# Reading a greasy pocket with an acid rim: a nanobody against a DUF2442 protein

Consider the chemical problem first. The patch of target we want to cover is mostly greasy: isoleucines, leucines, alanines, a methionine and a phenylalanine, drawn from helices, strands and loops. Scattered among them are several aspartates, with a lysine and an arginine nearby. A binder must bury the grease without stranding the charges. Which side chains can do both?

The target is a DUF2442 domain-containing protein from Hoeflea, and the binder is a nanobody, a single antibody domain that grips mainly through three loops, CDR1, CDR2 and CDR3. Every structure and every verdict below is computed by a model; nothing has been measured.

Target sequence: MTDSFPLVDVISARPREGQVLSLTFSTGEIGEISLAKMIETGGPMVEPLRDPAVFAQVFVELGAPAWPHGFDLDAIALYIDMRDRGLLRKPAA

Starting nanobody sequence: QVQLVESGGGLVQAGGSLRLSCAASGRTFSDYNMAWFRQAPGKEREFVAAVRWYGRTKYADSVKGRFTISRDNAKNTVFLQMNSLKPEDTAVYYCAAGYKWISSLGEGNYDYWGQGTQVTVSS

A model of the two together, with the target as the first chain:
């Protein structure tokens, strides 16, 4: 049993132009991530996000970014990816 | 685009084992969560197991302790080790791939699908 994944939640998700989310994690870290590559994959759950009005409806549910049509993201996956790509920072306190 | 080809299905006696493989080609395999679904005759397709791009696994309750999903990113392959097989495991098994940030286990969150491999468990 080697489950050592970080236990993180997204506590804030804000839409930005260009299919970008601004995220705050339960660790206090913040960052921005483009969802363009995910949206390019197509498929019925991601295709609505091509509409900026739908993209802007993002909210946080159960510690993850979610949209009203029933699509949600994996907070741990986002955190690991953003950390490994150097996209996270701690705000100055 | 990702192309998925399953193999390893067949006929097995109850209590036996099978190992399914799914070979992926095309775009970067490491950007995808991988899953197995199955569909028995007259039933809706159901989730079996998933492995996230970062390694976390999840199983349907009906297969926990008997099935193990694993992935080999160097070989672009996902596996399903199926032990202690039961007649109710009889189904066509499908390999599926969904983008790495997508959370849901529902089949609508997987963009790429194989053609399936038949598993038949006789009593």
């Amino acid at each position: 049993m080697t489950d050592s994944f970080p236990l993180v939640d997204v506590i804030s998700a804000r839409p930005r132009e260009g299919q970008v989310l601004s995220l705050t994690f339960s660790t206090g870290e913040i960052g921005e991530i483009s969802l363009a590559k995910m949206i390019e994959t197509g498929g019925p759950m991601v295709e609505p996000l091509r509409d900026p009005a739908v993209f802007a409806q993002v909210f946080v549910e159960l510690g993850a970014p979610a949209w009203p049509h029933g699509f949600d993201l994996d907070a741990i996956a986002l955190y690991i990816d953003m950390r490994d790509r150097g996209l996270l920072r701690k705000p100055a306190a | 685009q990702v192309q998925l080809v399953e193999s390893g299905g067949g006929l097995v006696q109850a209590g036996g084992s099978l190992r399914l493989s799914c070979a992926a080609s095309g775009r970067t395999f490491s950007d995808y969560n991988m899953a197995w679904f199955r569909q028995a005759p007259g039933k809706e397709r159901e989730f079996v197991a998933a492995v996230r791009w970062y390694g976390r696994t999840k199983y349907a309750d009906s297969v926990k302790g008997r099935f193990t999903i694993s992935r080999d990113n160097a070989k672009n392959t996902v596996f399903l080790q199926m032990n202690s097989l039961k007649p109710e495991d009889t189904a066509v098994y499908y390999c599926a791939a969904g983008y790495k940030w997508i959370s849901s286990l529902g089949e609508g969150n997987y963009d790429y699908w194989g053609q399936g491999t038949q598993v038949t468990v006789s009593s």

Residues are numbered sequentially along each chain, not by an antibody scheme.

Look at how the starting nanobody sits. In CDR3, its W101 spreads over the target's I33, S34, L35, M38, A77 and L78 and hydrogen-bonds to D81, while its I102 rests on the target's M38 and F71. In CDR2, its W53 and Y54 cover the target's A77 and I80, and its R52 forms a salt bridge with the target's D74. That is our first working design. Each variant is compared with whichever design is the working one at that moment.

## 1. R52→N

Kindly let me know what you would expect R52→N, in CDR2, to do to the strength of binding, if anything.

Prediction: Probably nothing. The working design stays as it is.

The arginine's salt bridge with the target's D74 disappears, and N52 finds no steady partner on the target. In CDR3, the binder's S103 also loses its backbone hydrogen bond to the target's D72. Why so little effect? Perhaps because D74 is still served by the binder's Y54, which keeps its hydrogen bond there.

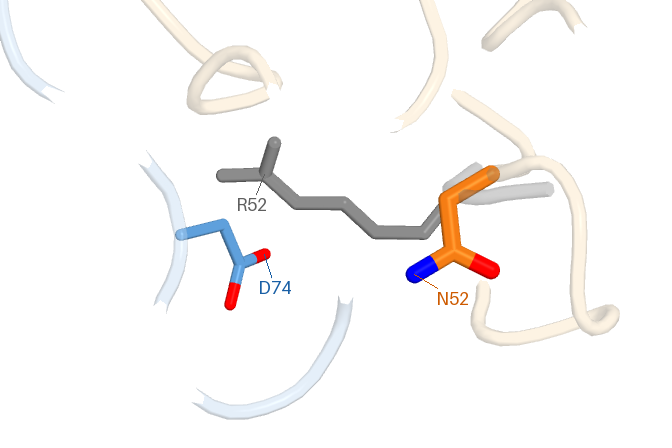
Close-up of R52→N beside the target's D74, with the old side chain in gray, the new one in orange and the target residue in blue. Throughout, dashed lines are the polar contacts of just the one model drawn; the discussion ignores those that don't recur across predictions.

## 2. S103→D

Tell me if S103→D, in CDR3, compromises binding.

Prediction: No, binding is intact, at about the same level. The working design does not change.

You might have worried about charge, since this mutation sets an aspartate close to the target's own aspartate, D72. Yet the backbone hydrogen bond from position 103 to D72 survives, even as contacts with the target's L73 and D74 are lost. That bond does not depend on the side chain's identity, which may be why the awkward charge is tolerated.

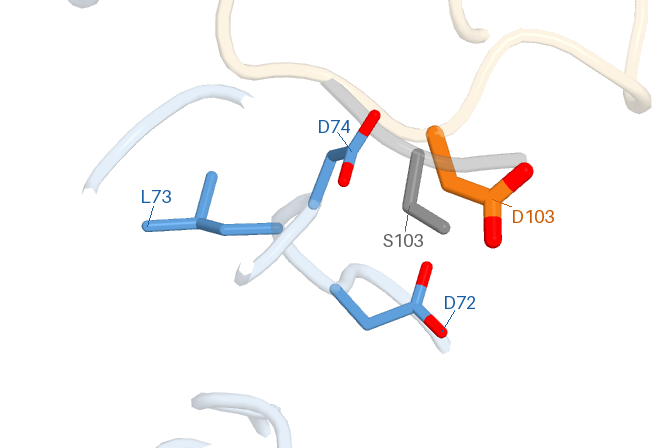
Close-up of S103→D with the target's D72, L73 and D74.

## 3. W101→D / I102→V

True or false: W101→D / I102→V, two neighbouring mutations in CDR3, would boost the binder's affinity for the target.

Prediction: False; affinity goes down, and by a large margin. The working design is kept.

W101 was covering a broad greasy surface. D101 touches only the target's L78, keeps its backbone hydrogen bond to D74, and brings a negative charge close to the target's D81. V102 still meets F71 but no longer reaches M38. The likely trouble is a small, charged side chain where a large aromatic one had been, though the pair was tested together and the valine may share the blame.

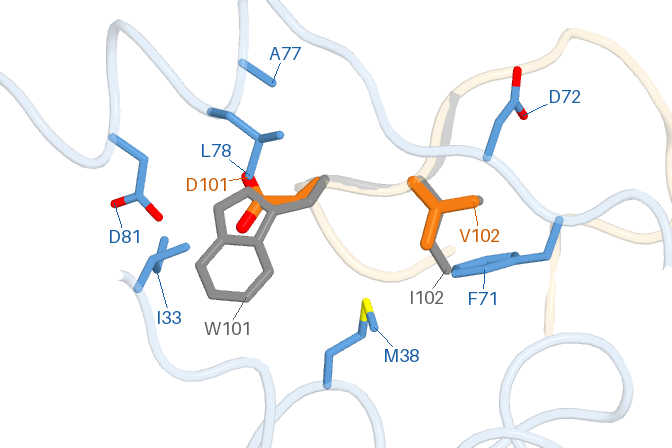
Close-up of W101→D / I102→V with target residues including I33, M38, F71, L78 and D81.

## 4. Y54→S

What happens to binding of the target when the binder carries Y54→S, in CDR2?

Prediction: Binding probably deteriorates, and badly. The working design stands.

Y54 had been lying across the target's F5, I76, A77 and I80, with a hydrogen bond to D74. S54 has no steady contact with the target at all. The binder's R27, Y32 and Y112 pick up new contacts around the target's E40 and T41, but S103 loses its hold on D72. A plausible reading is that a whole aromatic patch has gone and nothing nearby replaces it.

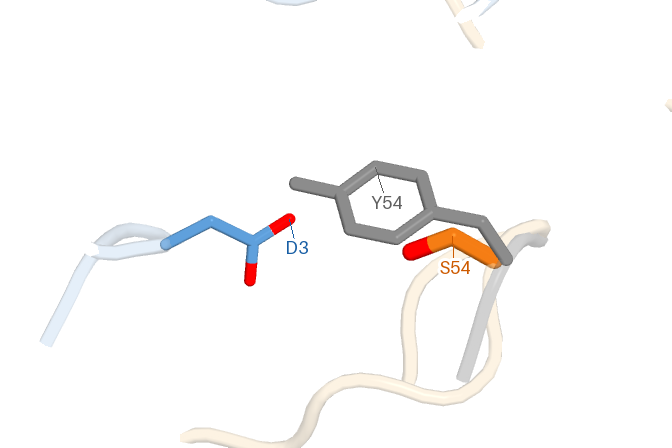
Close-up of Y54→S, the old binder laid onto the new pose, with the target's D3 drawn.

## 5. G55→Y / Y99→G

Is G55→Y / Y99→G, one mutation in CDR2 and one in CDR3, something I'd regret ordering, binding-wise?

Prediction: Not really; binding is unchanged, or close to it. The working design carries on as before.

Y99 had rested on the target's K37, M38 and T41, and G99 gives all of that up. In exchange, Y55 makes only a glancing contact with the target's D3. Elsewhere, the binder's S103 swaps its backbone hydrogen bond to D72 for one made by its side chain. The contacts do not explain why the lost tyrosine costs so little, and with two mutations together, one may be masking the other.

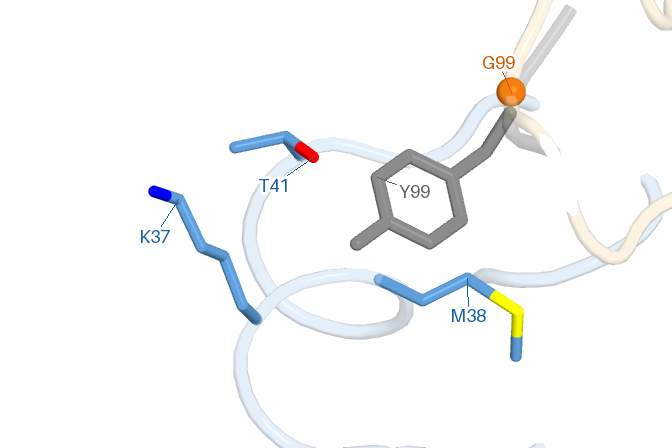
Close-up of Y99→G with the target's K37, M38 and T41.

## 6. D111→G

Judge the D111→G variant, changed near the end of CDR3: does binding to the target drop?

Prediction: No, it climbs. This variant becomes the working design.

On paper we have thrown something away, because D111 hydrogen-bonded to the target's T41 and G111 merely brushes T41 and G42. But look along the loop. The binder's G108 now makes a backbone hydrogen bond with the target's M45, and its S104 gains one to D72. Perhaps a smaller, uncharged residue lets CDR3 settle better against the target.

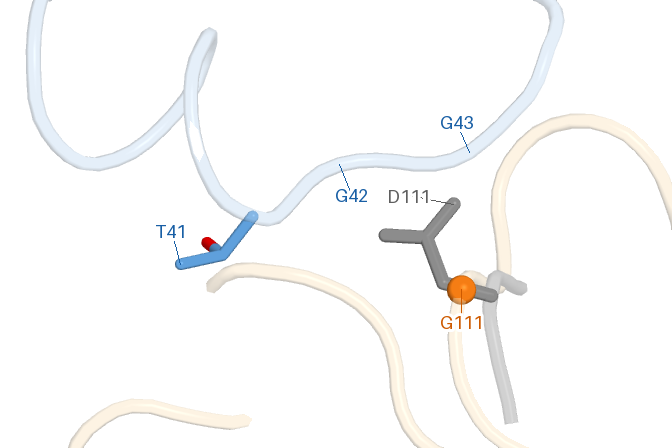
Close-up of D111→G with the target's T41, G42 and G43.

## 7. Y54→D / S103→A

Kindly let me know what you would expect Y54→D / S103→A, in CDR2 and CDR3, to do to the strength of binding, if anything.

Prediction: Probably strengthen it. Both mutations are carried forward into the working design.

Does that surprise you? D54 keeps only the contact with the target's F5 and abandons I76, A77 and I80. A103 behaves much as the serine did, holding its backbone hydrogen bond to D72 and its contacts with L73 and D74. What is new is a salt bridge from the binder's R56 to the target's D74, and that may be part of the gain. Which of the two mutations deserves the credit, this variant cannot tell us.

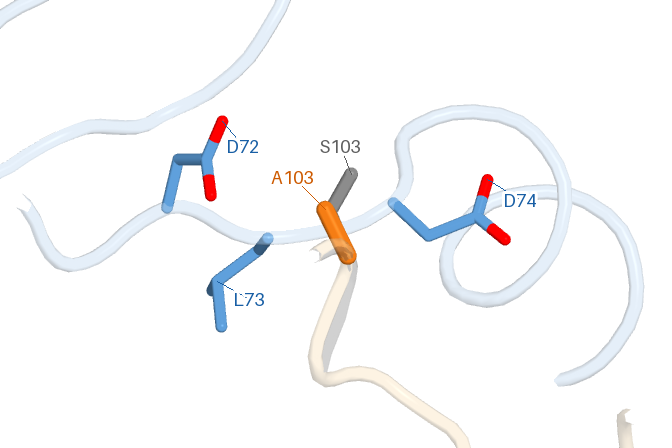
Close-up of S103→A with the target's D72, L73 and D74.

## 8. G111→H

Tell me if G111→H, in CDR3, compromises binding.

Prediction: Yes, binding is compromised. The working design keeps its glycine.

Counting contacts would mislead us here. H111 hydrogen-bonds through its side chain to the backbone of the target's T41 and G43, and also touches G42. Meanwhile the binder's S104 loses its hydrogen bond to D72. One inference is that a bulky ring at this spot disturbs the rest of the loop more than its own new contacts repay.

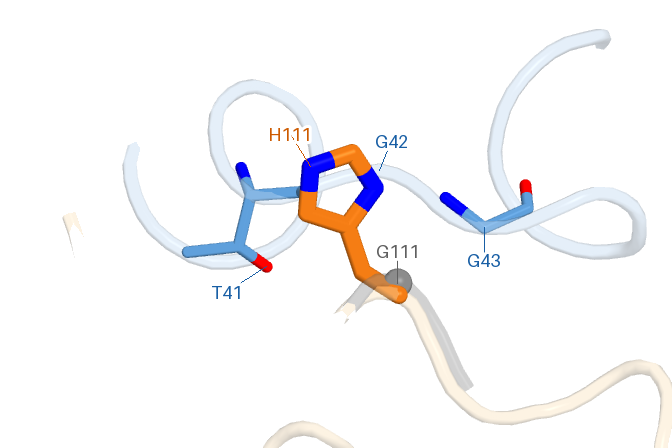
Close-up of G111→H with the target's T41, G42 and G43.

## 9. G108→R

True or false: G108→R, in CDR3, would boost the binder's affinity for the target.

Prediction: False; affinity stays about level. The working design is unaltered.

R108 keeps the backbone hydrogen bond to the target's M45 and lays its long side chain against P44 and M45. So we have more contact and no clear benefit. Perhaps the backbone bond is what matters most here, and it was already in place.

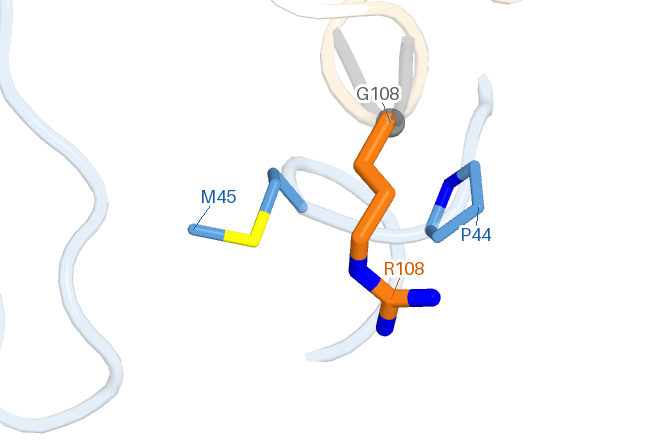
Close-up of G108→R with the target's P44 and M45.

## 10. I102→T

What happens to binding of the target when the binder carries I102→T, in CDR3?

Prediction: Binding probably deteriorates. The working design retains its isoleucine.

T102 still touches the target's M38 and F71, just as I102 did. Next door, however, A103 loses its backbone hydrogen bond to D72 and its contact with L73. New contacts from the binder's R52, W53 and R56 do not make up for it. Threonine is more polar than isoleucine, so it is probably a poorer match for this greasy spot.

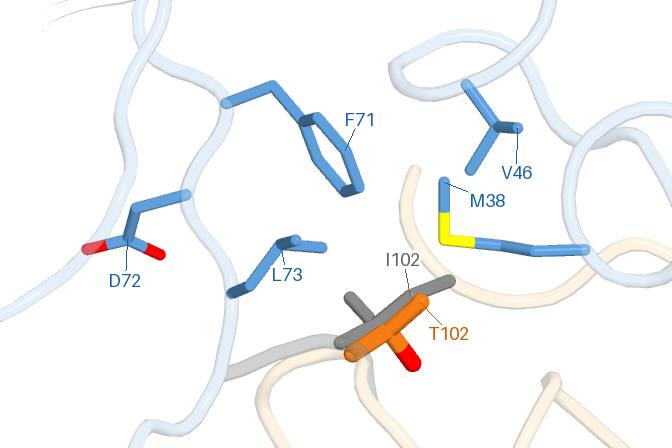
Close-up of I102→T with the target's M38, V46, F71, D72 and L73.

## 11. Y32→S / G108→F

Is Y32→S / G108→F, one mutation in CDR1 and one in CDR3, something I'd regret ordering, binding-wise?

Prediction: Probably; binding gets much worse. The working design is retained.

Y32 was only grazing the target's T41, and S32 does not reach it. F108 leans on P44 and preserves the backbone hydrogen bond to M45. Farther off, the binder's K100 loses its packing against D81, and S104 its hydrogen bond to D72. These changes seem too modest for so large a fall, and we cannot say which mutation drives it.

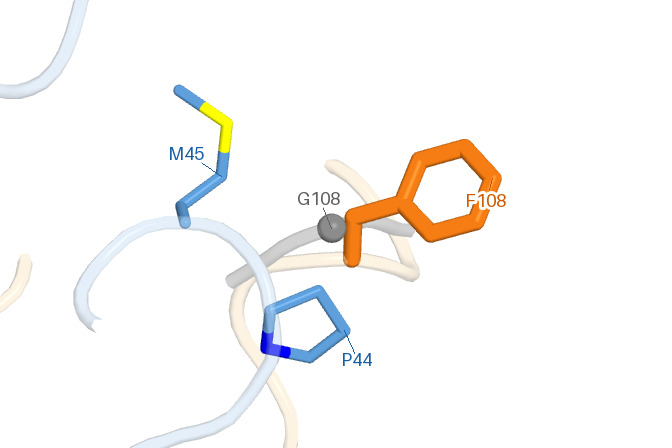
Close-up of G108→F with the target's P44 and M45.

## 12. S104→R / N109→L

Judge the S104→R / N109→L variant, both mutations in CDR3: does binding to the target drop?

Prediction: Yes, it drops, and steeply. The working design goes on without them.

Each new side chain looks sensible alone. R104 forms a salt bridge with the target's D72, and L109 adds F71 to the existing contact with M45. But the binder's R56 loses its salt bridge with D74, and A103 loses its backbone hydrogen bond to D72. It may be that the new contacts are bought at the expense of established ones; the two mutations cannot be separated.

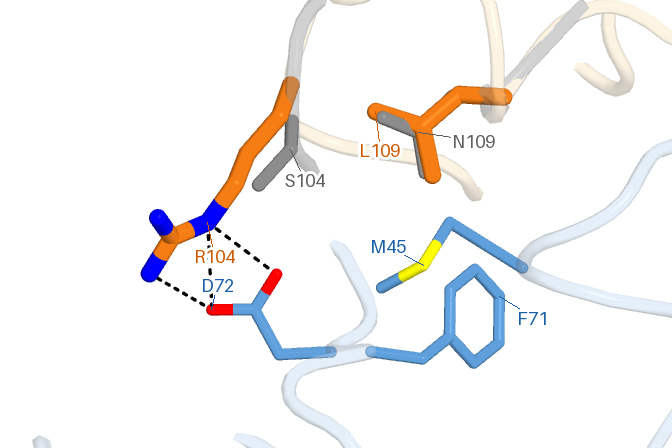
Close-up of S104→R / N109→L with the target's M45, F71 and D72.

## 13. Y99→E

Kindly let me know what you would expect Y99→E, in CDR3, to do to the strength of binding, if anything.

Prediction: Probably weaken it. The working design keeps its tyrosine.

With the target's K37 so close, a glutamate is tempting. Yet no salt bridge appears: E99 touches only M38, and the contact with K37 is lost. The binder's R56 also gives up its salt bridge with D74, while W53 gains a hydrogen bond there. The likely problem is a negative charge set against greasy M38 without a partner to balance it.

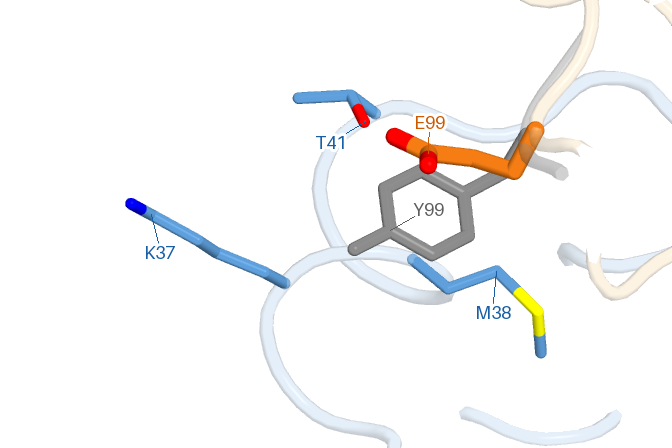
Close-up of Y99→E with the target's K37, M38 and T41.

## 14. W101→N

Tell me if W101→N, in CDR3, compromises binding.

Prediction: Yes, binding is compromised. The tryptophan stays in the working design.

This time the position is changed alone. N101 keeps the backbone hydrogen bond to the target's D74 and a contact with L78, but loses I33, S34, L35, M38, A77 and the hydrogen bond to D81. A short polar side chain probably cannot cover the greasy surface that the large ring had covered.

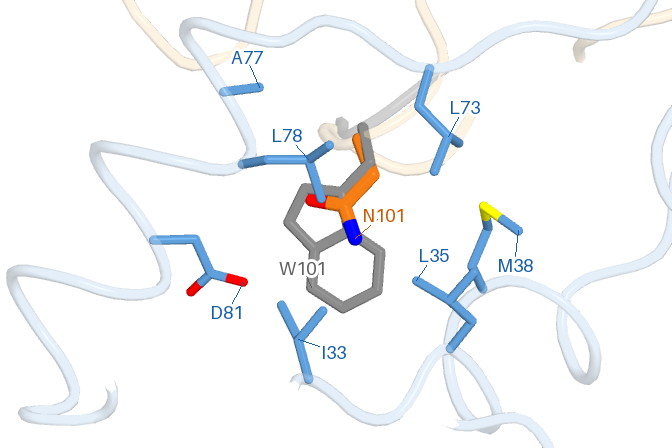
Close-up of W101→N with target residues including I33, L35, M38, L78 and D81.

## 15. Y99→F

True or false: Y99→F, in CDR3, would boost the binder's affinity for the target.

Prediction: False; affinity stays about level. The working design is left alone.

The two side chains differ by a single hydroxyl. F99 rests on the target's K37 and M38 as before and adds T41. Since the tyrosine's hydroxyl had no hydrogen bond to the target, its removal plausibly costs nothing.

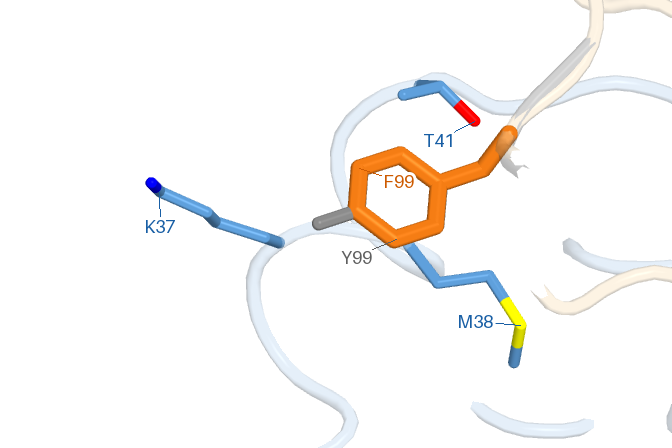
Close-up of Y99→F with the target's K37, M38 and T41.

## 16. Y112→R

What happens to binding of the target when the binder carries Y112→R, at the far end of CDR3?

Prediction: Binding probably stays about level. The working design keeps Y112.

R112 still packs against the target's T41, and its side chain now hydrogen-bonds to the backbone of E40 and T41. The binder's Q1 joins in with a hydrogen bond to E40. The contacts alone do not show why these additions bring no predicted gain.

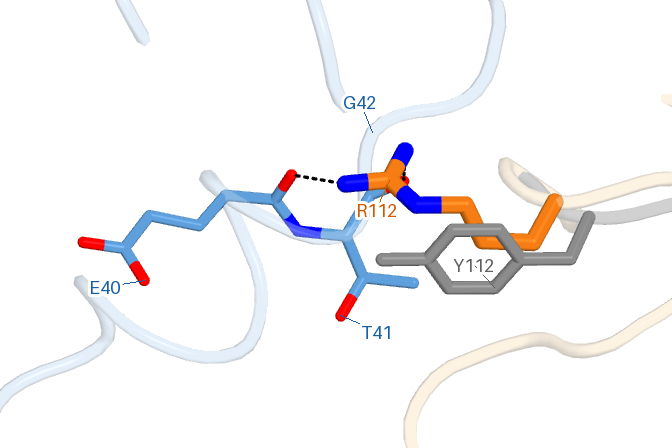
Close-up of Y112→R with the target's E40, T41 and G42.

## 17. D54→Y / Y99→L

Is D54→Y / Y99→L, in CDR2 and CDR3, something I'd regret ordering, binding-wise?

Prediction: Probably; binding gets much worse. The working design holds its place.

Y54 recovers everything the starting tyrosine had: F5, I76, A77, I80 and the hydrogen bond to D74. L99 touches M38 but not K37. The losses lie elsewhere: R56's salt bridge with D74, I102's contact with M38, and G108's backbone hydrogen bond to M45. Losing those together plausibly outweighs what Y54 regains, though the share owed to each mutation is unknown.

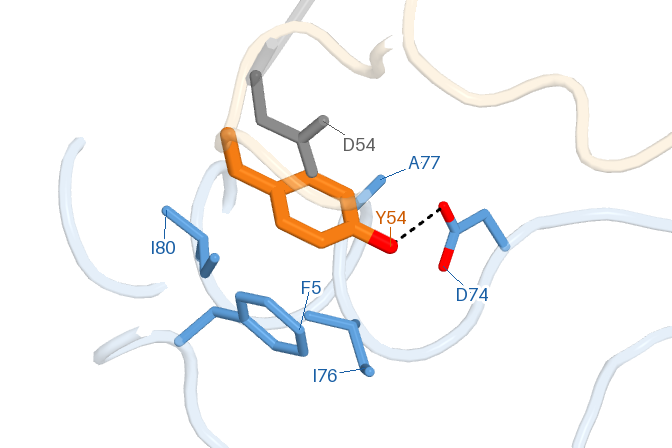
Close-up of D54→Y with the target's F5, D74, I76, A77 and I80.

## 18. W101→Y

Judge the W101→Y variant, in CDR3: does binding to the target drop?

Prediction: No, it climbs. Y101 enters the working design.

The smaller ring gives up the target's S34, M38 and A77 but still covers I33, L35 and L78. It keeps the backbone hydrogen bond to D74 and the hydrogen bond to D81, and adds one to R85. Tyrosine is both aromatic and polar at its tip, which probably suits a greasy surface bordered by charged residues.

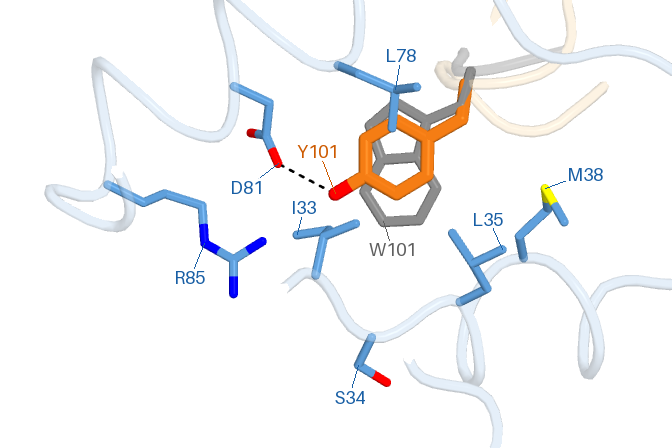
Close-up of W101→Y with target residues including I33, L35, L78, D81 and R85.

## 19. Y101→R

Kindly let me know what you would expect Y101→R, at that same CDR3 position, to do to the strength of binding, if anything.

Prediction: Probably weaken it, and severely. The working design keeps Y101.

Here the model cannot settle on a credible placement of binder against target, so there are no new contacts to interpret. We can still reason from what was there: an arginine would bring a positive charge to a greasy surface, near the target's own R85. That is a likely mismatch, not a demonstrated cause.

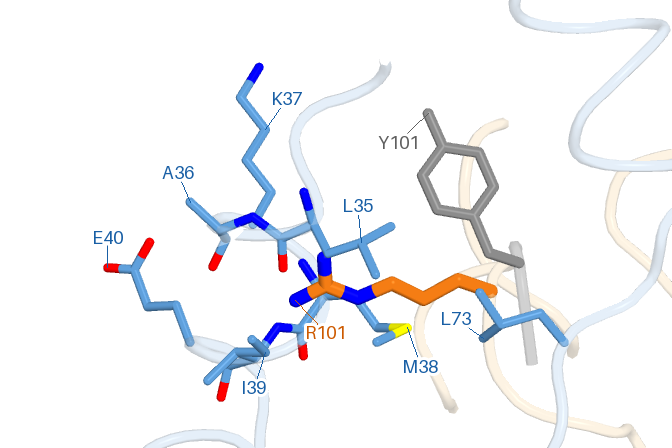
Close-up of Y101→R laid onto the earlier design's pose, with target residues including L35, K37, M38 and L73.

## The design we arrive at

The overall best is the variant from question 18. It differs from the starting nanobody by Y54→D, W101→Y, S103→A and D111→G, and its predicted binding is far better than the start's.

Final nanobody sequence: QVQLVESGGGLVQAGGSLRLSCAASGRTFSDYNMAWFRQAPGKEREFVAAVRWDGRTKYADSVKGRFTISRDNAKNTVFLQMNSLKPEDTAVYYCAAGYKYIASLGEGNYGYWGQGTQVTVSS

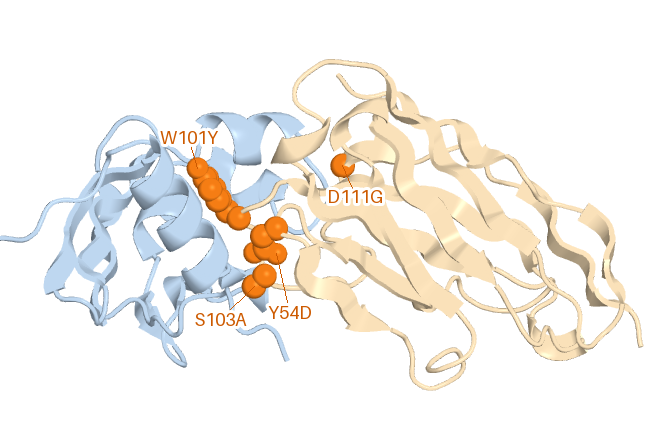
The whole final complex, with the target in pale blue, the binder in pale orange and the side chains that differ from the start shown as orange spheres.

## What this target wants from a binder

So what do the predictions favor? Begin with position 101 of the binder, the centre of the interface. It wants an aromatic ring to cover the target's I33, L35 and L78, preferably one with a polar tip to meet D81 and R85. Tyrosine does better than tryptophan; asparagine is worse, arginine far worse, and aspartate far worse in a paired test.

Beside it, position 102 favors a greasy side chain against the target's M38, V46 and F71. Isoleucine is preferred to threonine, while valine was tried only alongside a damaging neighbour. At position 103, the backbone hydrogen bond to D72 seems to matter more than the side chain: aspartate is tolerated, and alanine sits in the best design, though it arrived with Y54→D.

At position 111, favor small. Glycine beats both aspartate and histidine, even though each of those makes more direct contact. Position 108 accepts glycine or arginine while keeping its backbone bond to M45; phenylalanine there was tried only in a pair that failed. Position 99 is forgiving of tyrosine or phenylalanine, but glutamate is best avoided.

In CDR2, the target's D74 welcomes positive charge, and R52 and R56 both reach it in the final design. Still, losing R52's salt bridge made little difference in the starting design, so no single bridge should be treated as sacred. Position 54 depends on its surroundings: serine is far worse than the original tyrosine, aspartate is in the best design, and a return to tyrosine fails when paired with Y99→L. W53, never varied here, covers the target's A77 and I80 and looks sensible to keep.

The broader lesson is to avoid judging a mutation by its own new contacts. H111, R104 and L109 all gained some, and their variants were still predicted to bind less well. Ask instead whether the rest of the interface keeps its hold.